# Redesigning a minibinder against a PLAT domain-containing protein

Our target was a PLAT domain-containing protein: MAIEWSTHVNTDFYGQDGDYKDNTEKVEFKSGREIEYLKNSLPKKKHTVNLWLKDTGTAKVDGKTEFQHFLDWYETTAKSGTVPCNLTDIITGSGTKQYKVKVTGWTGLRHKEVSLELTEA

We started from this minibinder: MKELLKVLEELMRLVKAGEVSDDDMDRFIDAFMDFIPELGGPSRELWEEYKRINDAETVSYAELERARDVILAQ

Computed backbone of the complex, before any changes:
Amino acid sequence: MAIEWSTHVNTDFYGQDGDYKDNTEKVEFKSGREIEYLKNSLPKKKHTVNLWLKDTGTAKVDGKTEFQHFLDWYETTAKSGTVPCNLTDIITGSGTKQYKVKVTGWTGLRHKEVSLELTEA
Amino acid sequence: MKELLKVLEELMRLVKAGEVSDDDMDRFIDAFMDFIPELGGPSRELWEEYKRINDAETVSYAELERARDVILAQ
Repeated sequence: MAIEWSTHVNTDFYGQDGDYKDNTEKVEFKSGREIEYLKNSLPKKKHTVNLWLKDTGTAKVDGKTEFQHFLDWYETTAKSGTVPCNLTDIITGSGTKQYKVKVTGWTGLRHKEVSLELTEA
Repeated sequence: MKELLKVLEELMRLVKAGEVSDDDMDRFIDAFMDFIPELGGPSRELWEEYKRINDAETVSYAELERARDVILAQ
């Protein structure tokens, strides 16, 4: 059964270079009148995205930073990516899809840029 | 923007006085991050400046002047 995303963690996913545009352009395809072009006739099952999470001592909720809340949720609720999670469909930007969320790394000192693989369940 | 510049100017004053704490850096970086959603997505220059400061243990006055210039250019 699918789980829900942590209520303490944002869902403002973006591309590897910090731009949602790659996903939107593929869905939108708006520069031309080729919207019917089914570029997604073989939809991607795995998506690489980033998430920017606060990890400063001054930005805590219930004694934890957003990054700490995320790691706790990931380890305990998402079972380190083995349990599907309900999220907004990242291709269309609307509706619900189930993804297994896998953390592939993070960087940053005060705030963290977390790299994720979202695998369609 | 006004909240971010207010916090930045205070940090600049503290840096000049030699009295910057981790909390002062945290307040600034938190305000900086909150400003980014207001823009609907950061420019590359703003994002690079934000990340530079985010990854710095300390900042110089000159670095803060550069950040101010980048922020004001938005």

Every structure and binding effect I will describe was computed, and none was measured.

## 1. P37R

In the P37R variant, predicted recognition of the target was greatly improved over the starting design. Pro37, in the binder's second helix, had made no lasting contact. Arginine reached across to form a salt bridge with target Glu66 and a hydrogen bond to the backbone of target Trp52, while binder Trp47 settled against target Tyr14.

These gains apparently outweighed the nearby positive charge of target Lys54, and removing a proline may also have steadied the helix. This variant became the template, the design on which further changes were made.

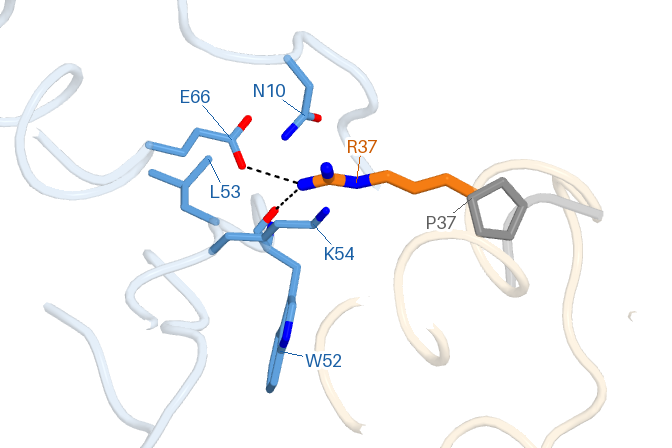
P37R, with the old side chain gray, the new one orange, and target residues including Trp52, Lys54 and Glu66 blue. The close-ups each come from a single predicted structure, whose polar contacts are dashed; the text follows the consensus of the predictions, so the two can differ.

## 2. M25I

The binder bearing M25I was predicted to stick about as well as the template, which we kept. At this second-helix position, methionine and isoleucine both leaned on target Arg110, so either hydrophobic side chain seemed adequate. Elsewhere, binder Met33 gained contact with target Leu53, and binder Tyr50 lost its hydrogen bond to target His111.

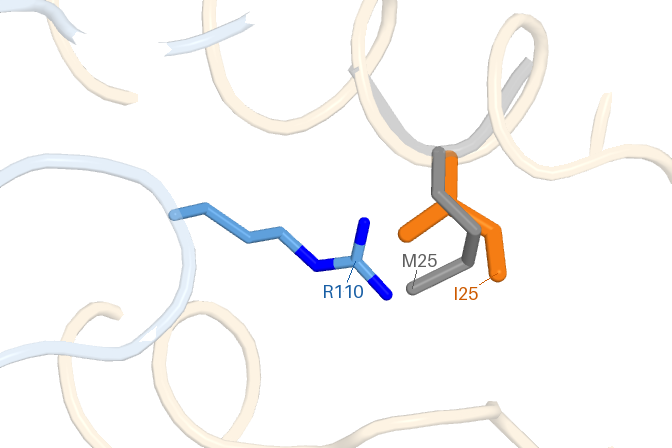
M25I beside target Arg110.

## 3. A56P+E57R

Next came A56P+E57R, and modelled binding was far weaker than the template's. Both binder residues, in the loop after the third helix, had hydrogen-bonded to target Arg110 through their backbones. Those bonds vanished, as did the ones from binder Asn54 and Asp55 to the backbone of target Arg110 and Leu109. Proline may have distorted the loop, or the new arginine may have repelled the target's; we cannot separate the two.

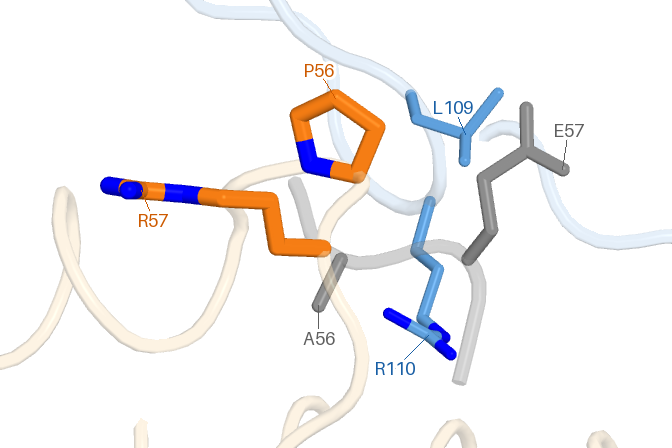
A56P+E57R near target Leu109 and Arg110.

## 4. M25F+N54T

With M25F+N54T, computed recognition was much poorer than in the template. Binder Phe25 still rested against target Arg110. But consider Asn54, in the binder's third helix: it had nestled against target Arg110 and His111 and hydrogen-bonded to the backbone of each. Threonine, shorter and branched, only grazed them. That loss seemed the likelier cause, although the changes came together.

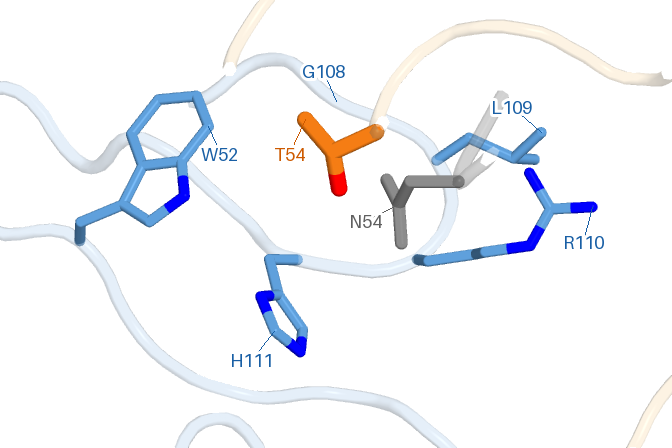
N54T among target Trp52, Leu109, Arg110 and His111.

## 5. D26E+N54D

The binder carrying D26E+N54D was expected to hold on far worse than the template. It could not be placed reliably, so we have only the old contacts to go on. Binder Asp26, in the second helix, had touched target Thr56 and Thr58, bonded to the Gly57 backbone and paired with Arg110. Glutamate lengthened that side chain, while aspartate at binder position 54 removed an amide able to donate hydrogen bonds. Either could have mattered.

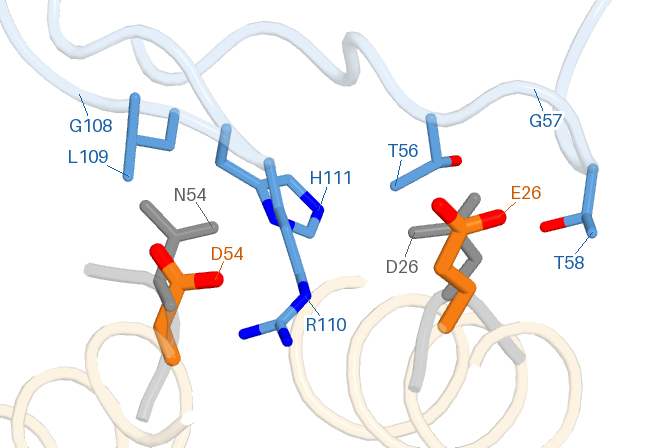
D26E+N54D with target Thr56, Gly57, Thr58, Arg110 and His111.

## 6. I29Q

Then we evaluated I29Q, which was predicted to bind far more weakly than the template. Binder Ile29, on the second helix, had lain against target Arg110 and His111, whereas glutamine hardly reached either. Other salt bridges appeared, but the one from binder Asp26 to target Arg110 was lost. A flexible polar side chain was probably a poor substitute for a compact hydrophobic support.

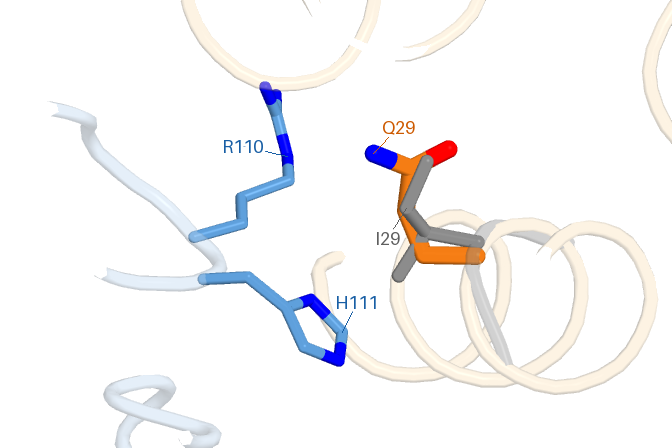
I29Q at target Arg110 and His111, with the old binder laid onto the new pose.

## 7. N54M

In the N54M variant, modelled recognition fell far below the template's. Methionine still touched target His111 but lost the hydrogen bond to its backbone, and its own backbone switched partners from target Arg110 to Leu109. The binder shifted, and its Asp26 parted from target Arg110. Asparagine's polar amide had presumably helped keep the two chains aligned.

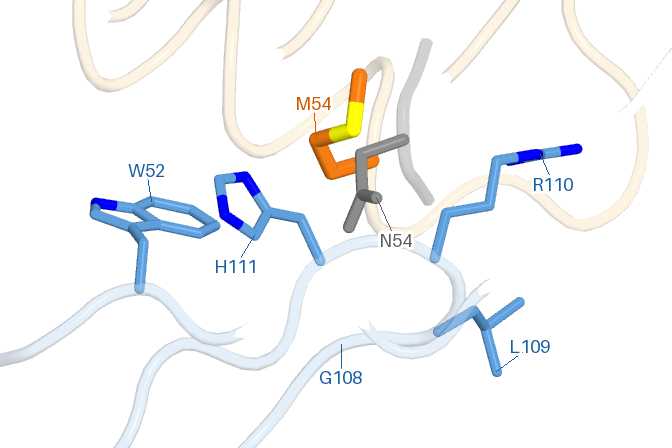
N54M beside target Leu109, Arg110 and His111.

## 8. D30H+N54Q

The binder bearing D30H+N54Q stuck far worse than the template in the prediction, and no trustworthy arrangement emerged. Binder Asp30, in the second helix, had hydrogen-bonded to target Thr56, Thr58 and His111. A bulky histidine might not fit that network, and glutamine would carry the amide at binder position 54 farther out. Neither explanation could be singled out.

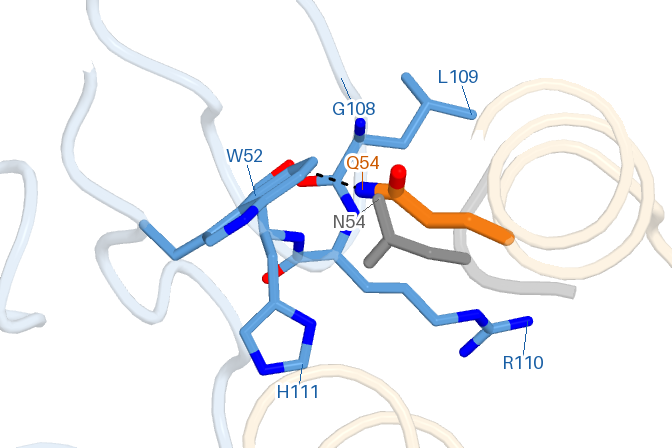
N54Q near target Trp52, Arg110 and His111.

## 9. D30E

We turned to D30E, whose computed binding was weaker than the template's. Glutamate kept the charge and the hydrogen bonds to target Thr56 and Thr58, and even added one to the backbone of target Ala59. Yet both it and binder Tyr50 lost their bonds to target His111. I would infer that aspartate's length mattered, letting it bridge the threonines and the histidine.

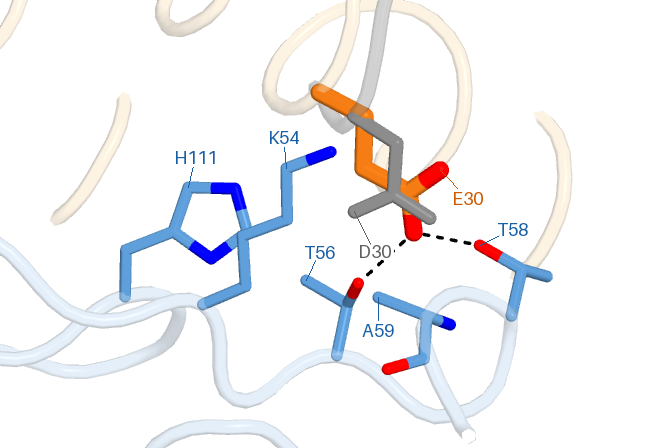
D30E among target Thr56, Thr58, Ala59 and His111.

## 10. N54E

For N54E, predicted recognition was much poorer than for the template. Glutamate retained hydrogen bonds with target Arg110 and His111, but no longer lay against the arginine, and binder Glu57 lost its backbone bond there. The extra length or charge may have unsettled the adjoining loop, though these modest differences hardly explain so large a drop.

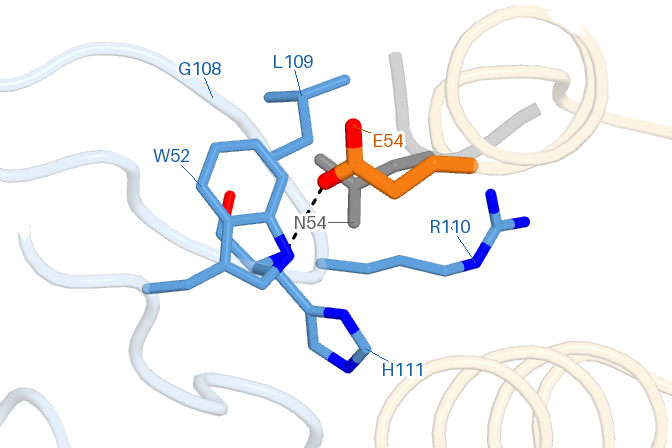
N54E with target Leu109, Arg110 and His111.

## 11. D23E+D55N

The binder with D23E+D55N was expected to stick better than the template, and it took over that role. Glu23, in the binder's second helix, touched target Thr58 as aspartate had. Asn55, in the third, preserved the hydrogen bond to the backbone of target Leu109. Binder Arg37 picked up target Asn10, while binder Trp47 left target Tyr14. Shedding a negative charge may have helped, but the contacts offered no clear explanation.

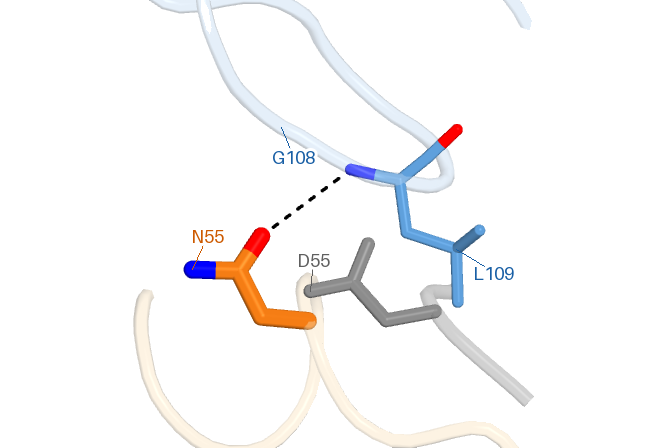
D55N beside target Gly108 and Leu109.

## 12. L8V+I29N

We evaluated L8V+I29N, and its modelled binding was far weaker than the new template's. Position 8, in the binder's first helix, made no steady contact either way. Binder Asn29 touched target His111 but let go of Arg110; the binder moved, and its Asp26 lost the salt bridge. That resembled I29Q, although valine could also have affected the binder's fold.

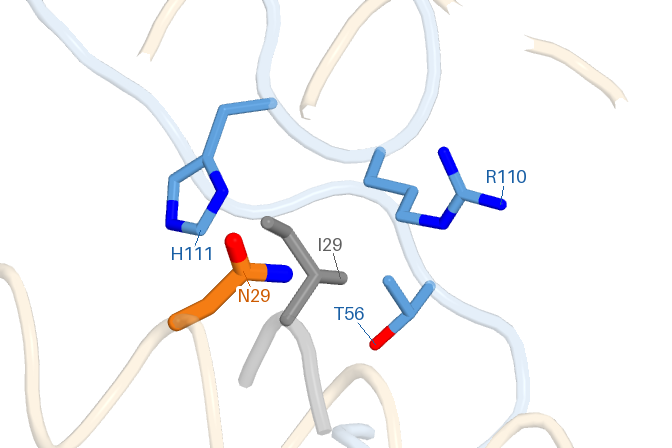
I29N near target Thr56, Arg110 and His111.

## 13. D22S+I29N

In the D22S+I29N variant, computed recognition was far below the template's. Binder Asp22, in the second helix, had only brushed target Arg110, and serine made no lasting contact. This time binder Asn29 touched target Arg110 and bonded through its backbone to His111, but isoleucine's packing against that histidine was gone, as was binder Tyr50's bond to it. New backbone hydrogen bonds apparently did not compensate.

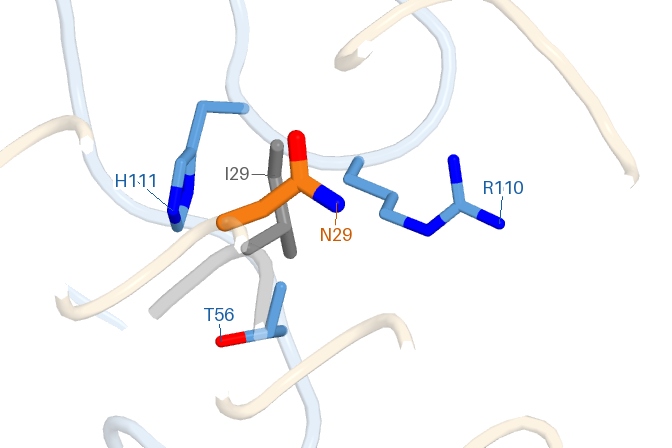
I29N with target Thr56, Arg110 and His111.

## 14. I29L+D30L

The binder bearing I29L+D30L was predicted to stick much worse than the template. Binder Leu29 kept both of isoleucine's partners. Binder Leu30 lay against target Lys54, Ala59 and His111, but its hydrocarbon side chain could make none of aspartate's hydrogen bonds. Losing that network was the more plausible cause, though neither change was tested alone.

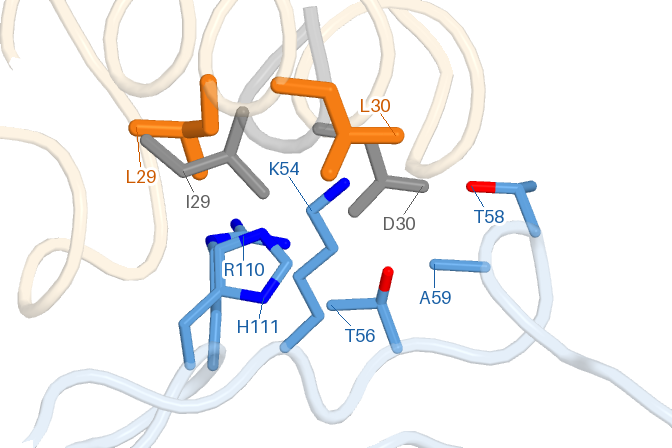
I29L+D30L among target Lys54, Thr56, Thr58, Arg110 and His111.

## 15. I29N

Then came I29N by itself, with far weaker computed binding than the template. Asparagine touched only target His111, the binder shifted, and its Asp26 lost hold of target Thr58 and Arg110. So this change sufficed for a large loss without L8V or D22S, supporting the idea that binder position 29 needed a hydrophobic side chain.

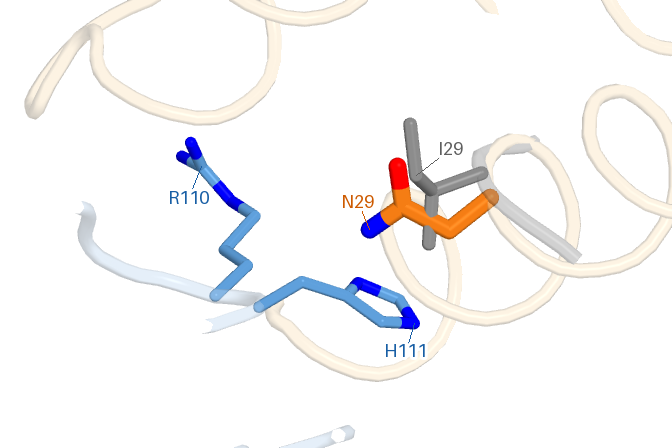
I29N at target Arg110 and His111, with the old binder superimposed on the new pose.

## 16. M33L+W47M

With M33L+W47M, predicted recognition improved over the template, and both changes were carried forward. Leu33, in the binder's second helix, met target Trp52, Lys54 and His111 just as methionine had. Met47, in the third, only skimmed target Trp52, where tryptophan had rested, and binder Asp30 gained contact with target Lys54. Perhaps the less flexible leucine, or the reduced bulk, let the helices seat better; the contacts did not settle it.

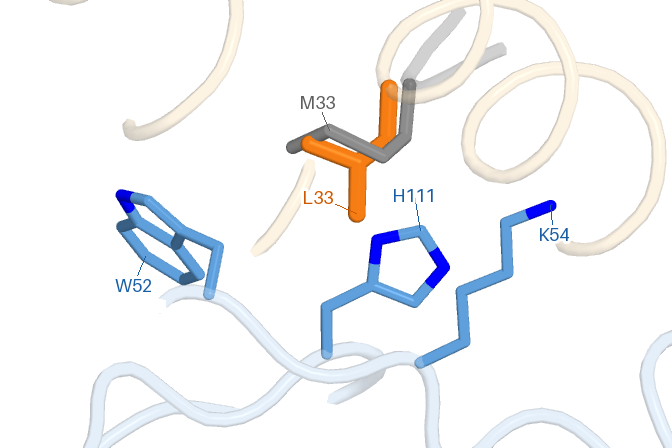
M33L against target Trp52, Lys54 and His111.

## 17. D26E+L33M

The binder carrying D26E+L33M was modelled as sticking about as well as the template, which stayed in place. Binder Glu26 still touched target Thr56 and Thr58, trading the salt bridge with target Arg110 for a hydrogen bond to the Gly57 backbone. Binder Met33 kept leucine's partners. Since glutamate was tolerated here, N54D looked the likelier problem in variant 5, although the surrounding sequence differed.

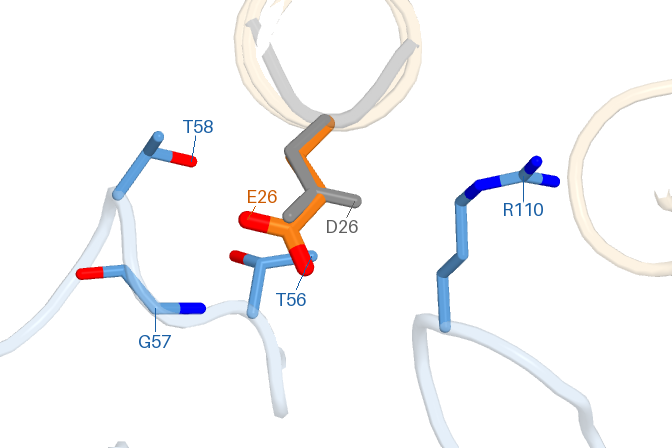
D26E near target Thr56, Gly57, Thr58 and Arg110, with the old binder laid onto the new pose.

## What this target wants from a binder

The best design combined P37R+D23E+D55N+M33L+W47M and was predicted to bind far better than the start, with a confidently modelled interface: MKELLKVLEELMRLVKAGEVSDEDMDRFIDAFLDFIRELGGPSRELMEEYKRINNAETVSYAELERARDVILAQ

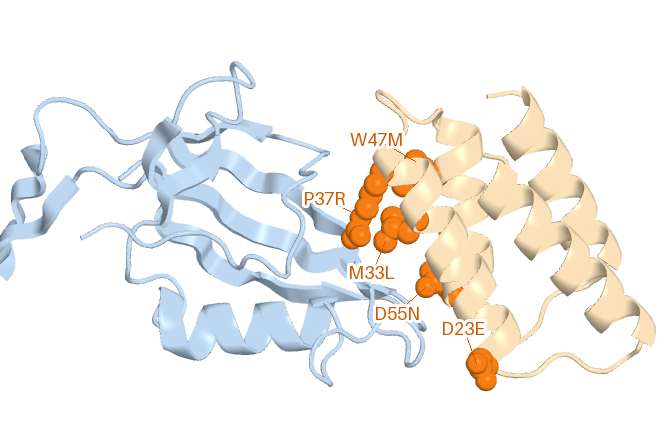
The final complex, with the target pale blue, the binder pale orange and the side chains that differ from the start as orange spheres.

So what did the predictions favor? They centered on target Arg110 and His111, held by a hydrophobic isoleucine at binder position 29 and a short, neutral asparagine at 54. They preferred aspartate at binder position 30, linking that histidine to target Thr56 and Thr58. Arginine at binder position 37, reaching target Glu66 and the Trp52 backbone, gave the one gain traceable to a single change.

There was more freedom at the binder's position 25, which accepted methionine or isoleucine, and apparently at 26 and 33, where an acidic and a hydrophobic residue could be swapped together for close relatives. The predictions argued against polar amides at 29, longer or nonpolar side chains at 30, replacing Asn54, and disturbing the binder loop whose backbone held target Arg110.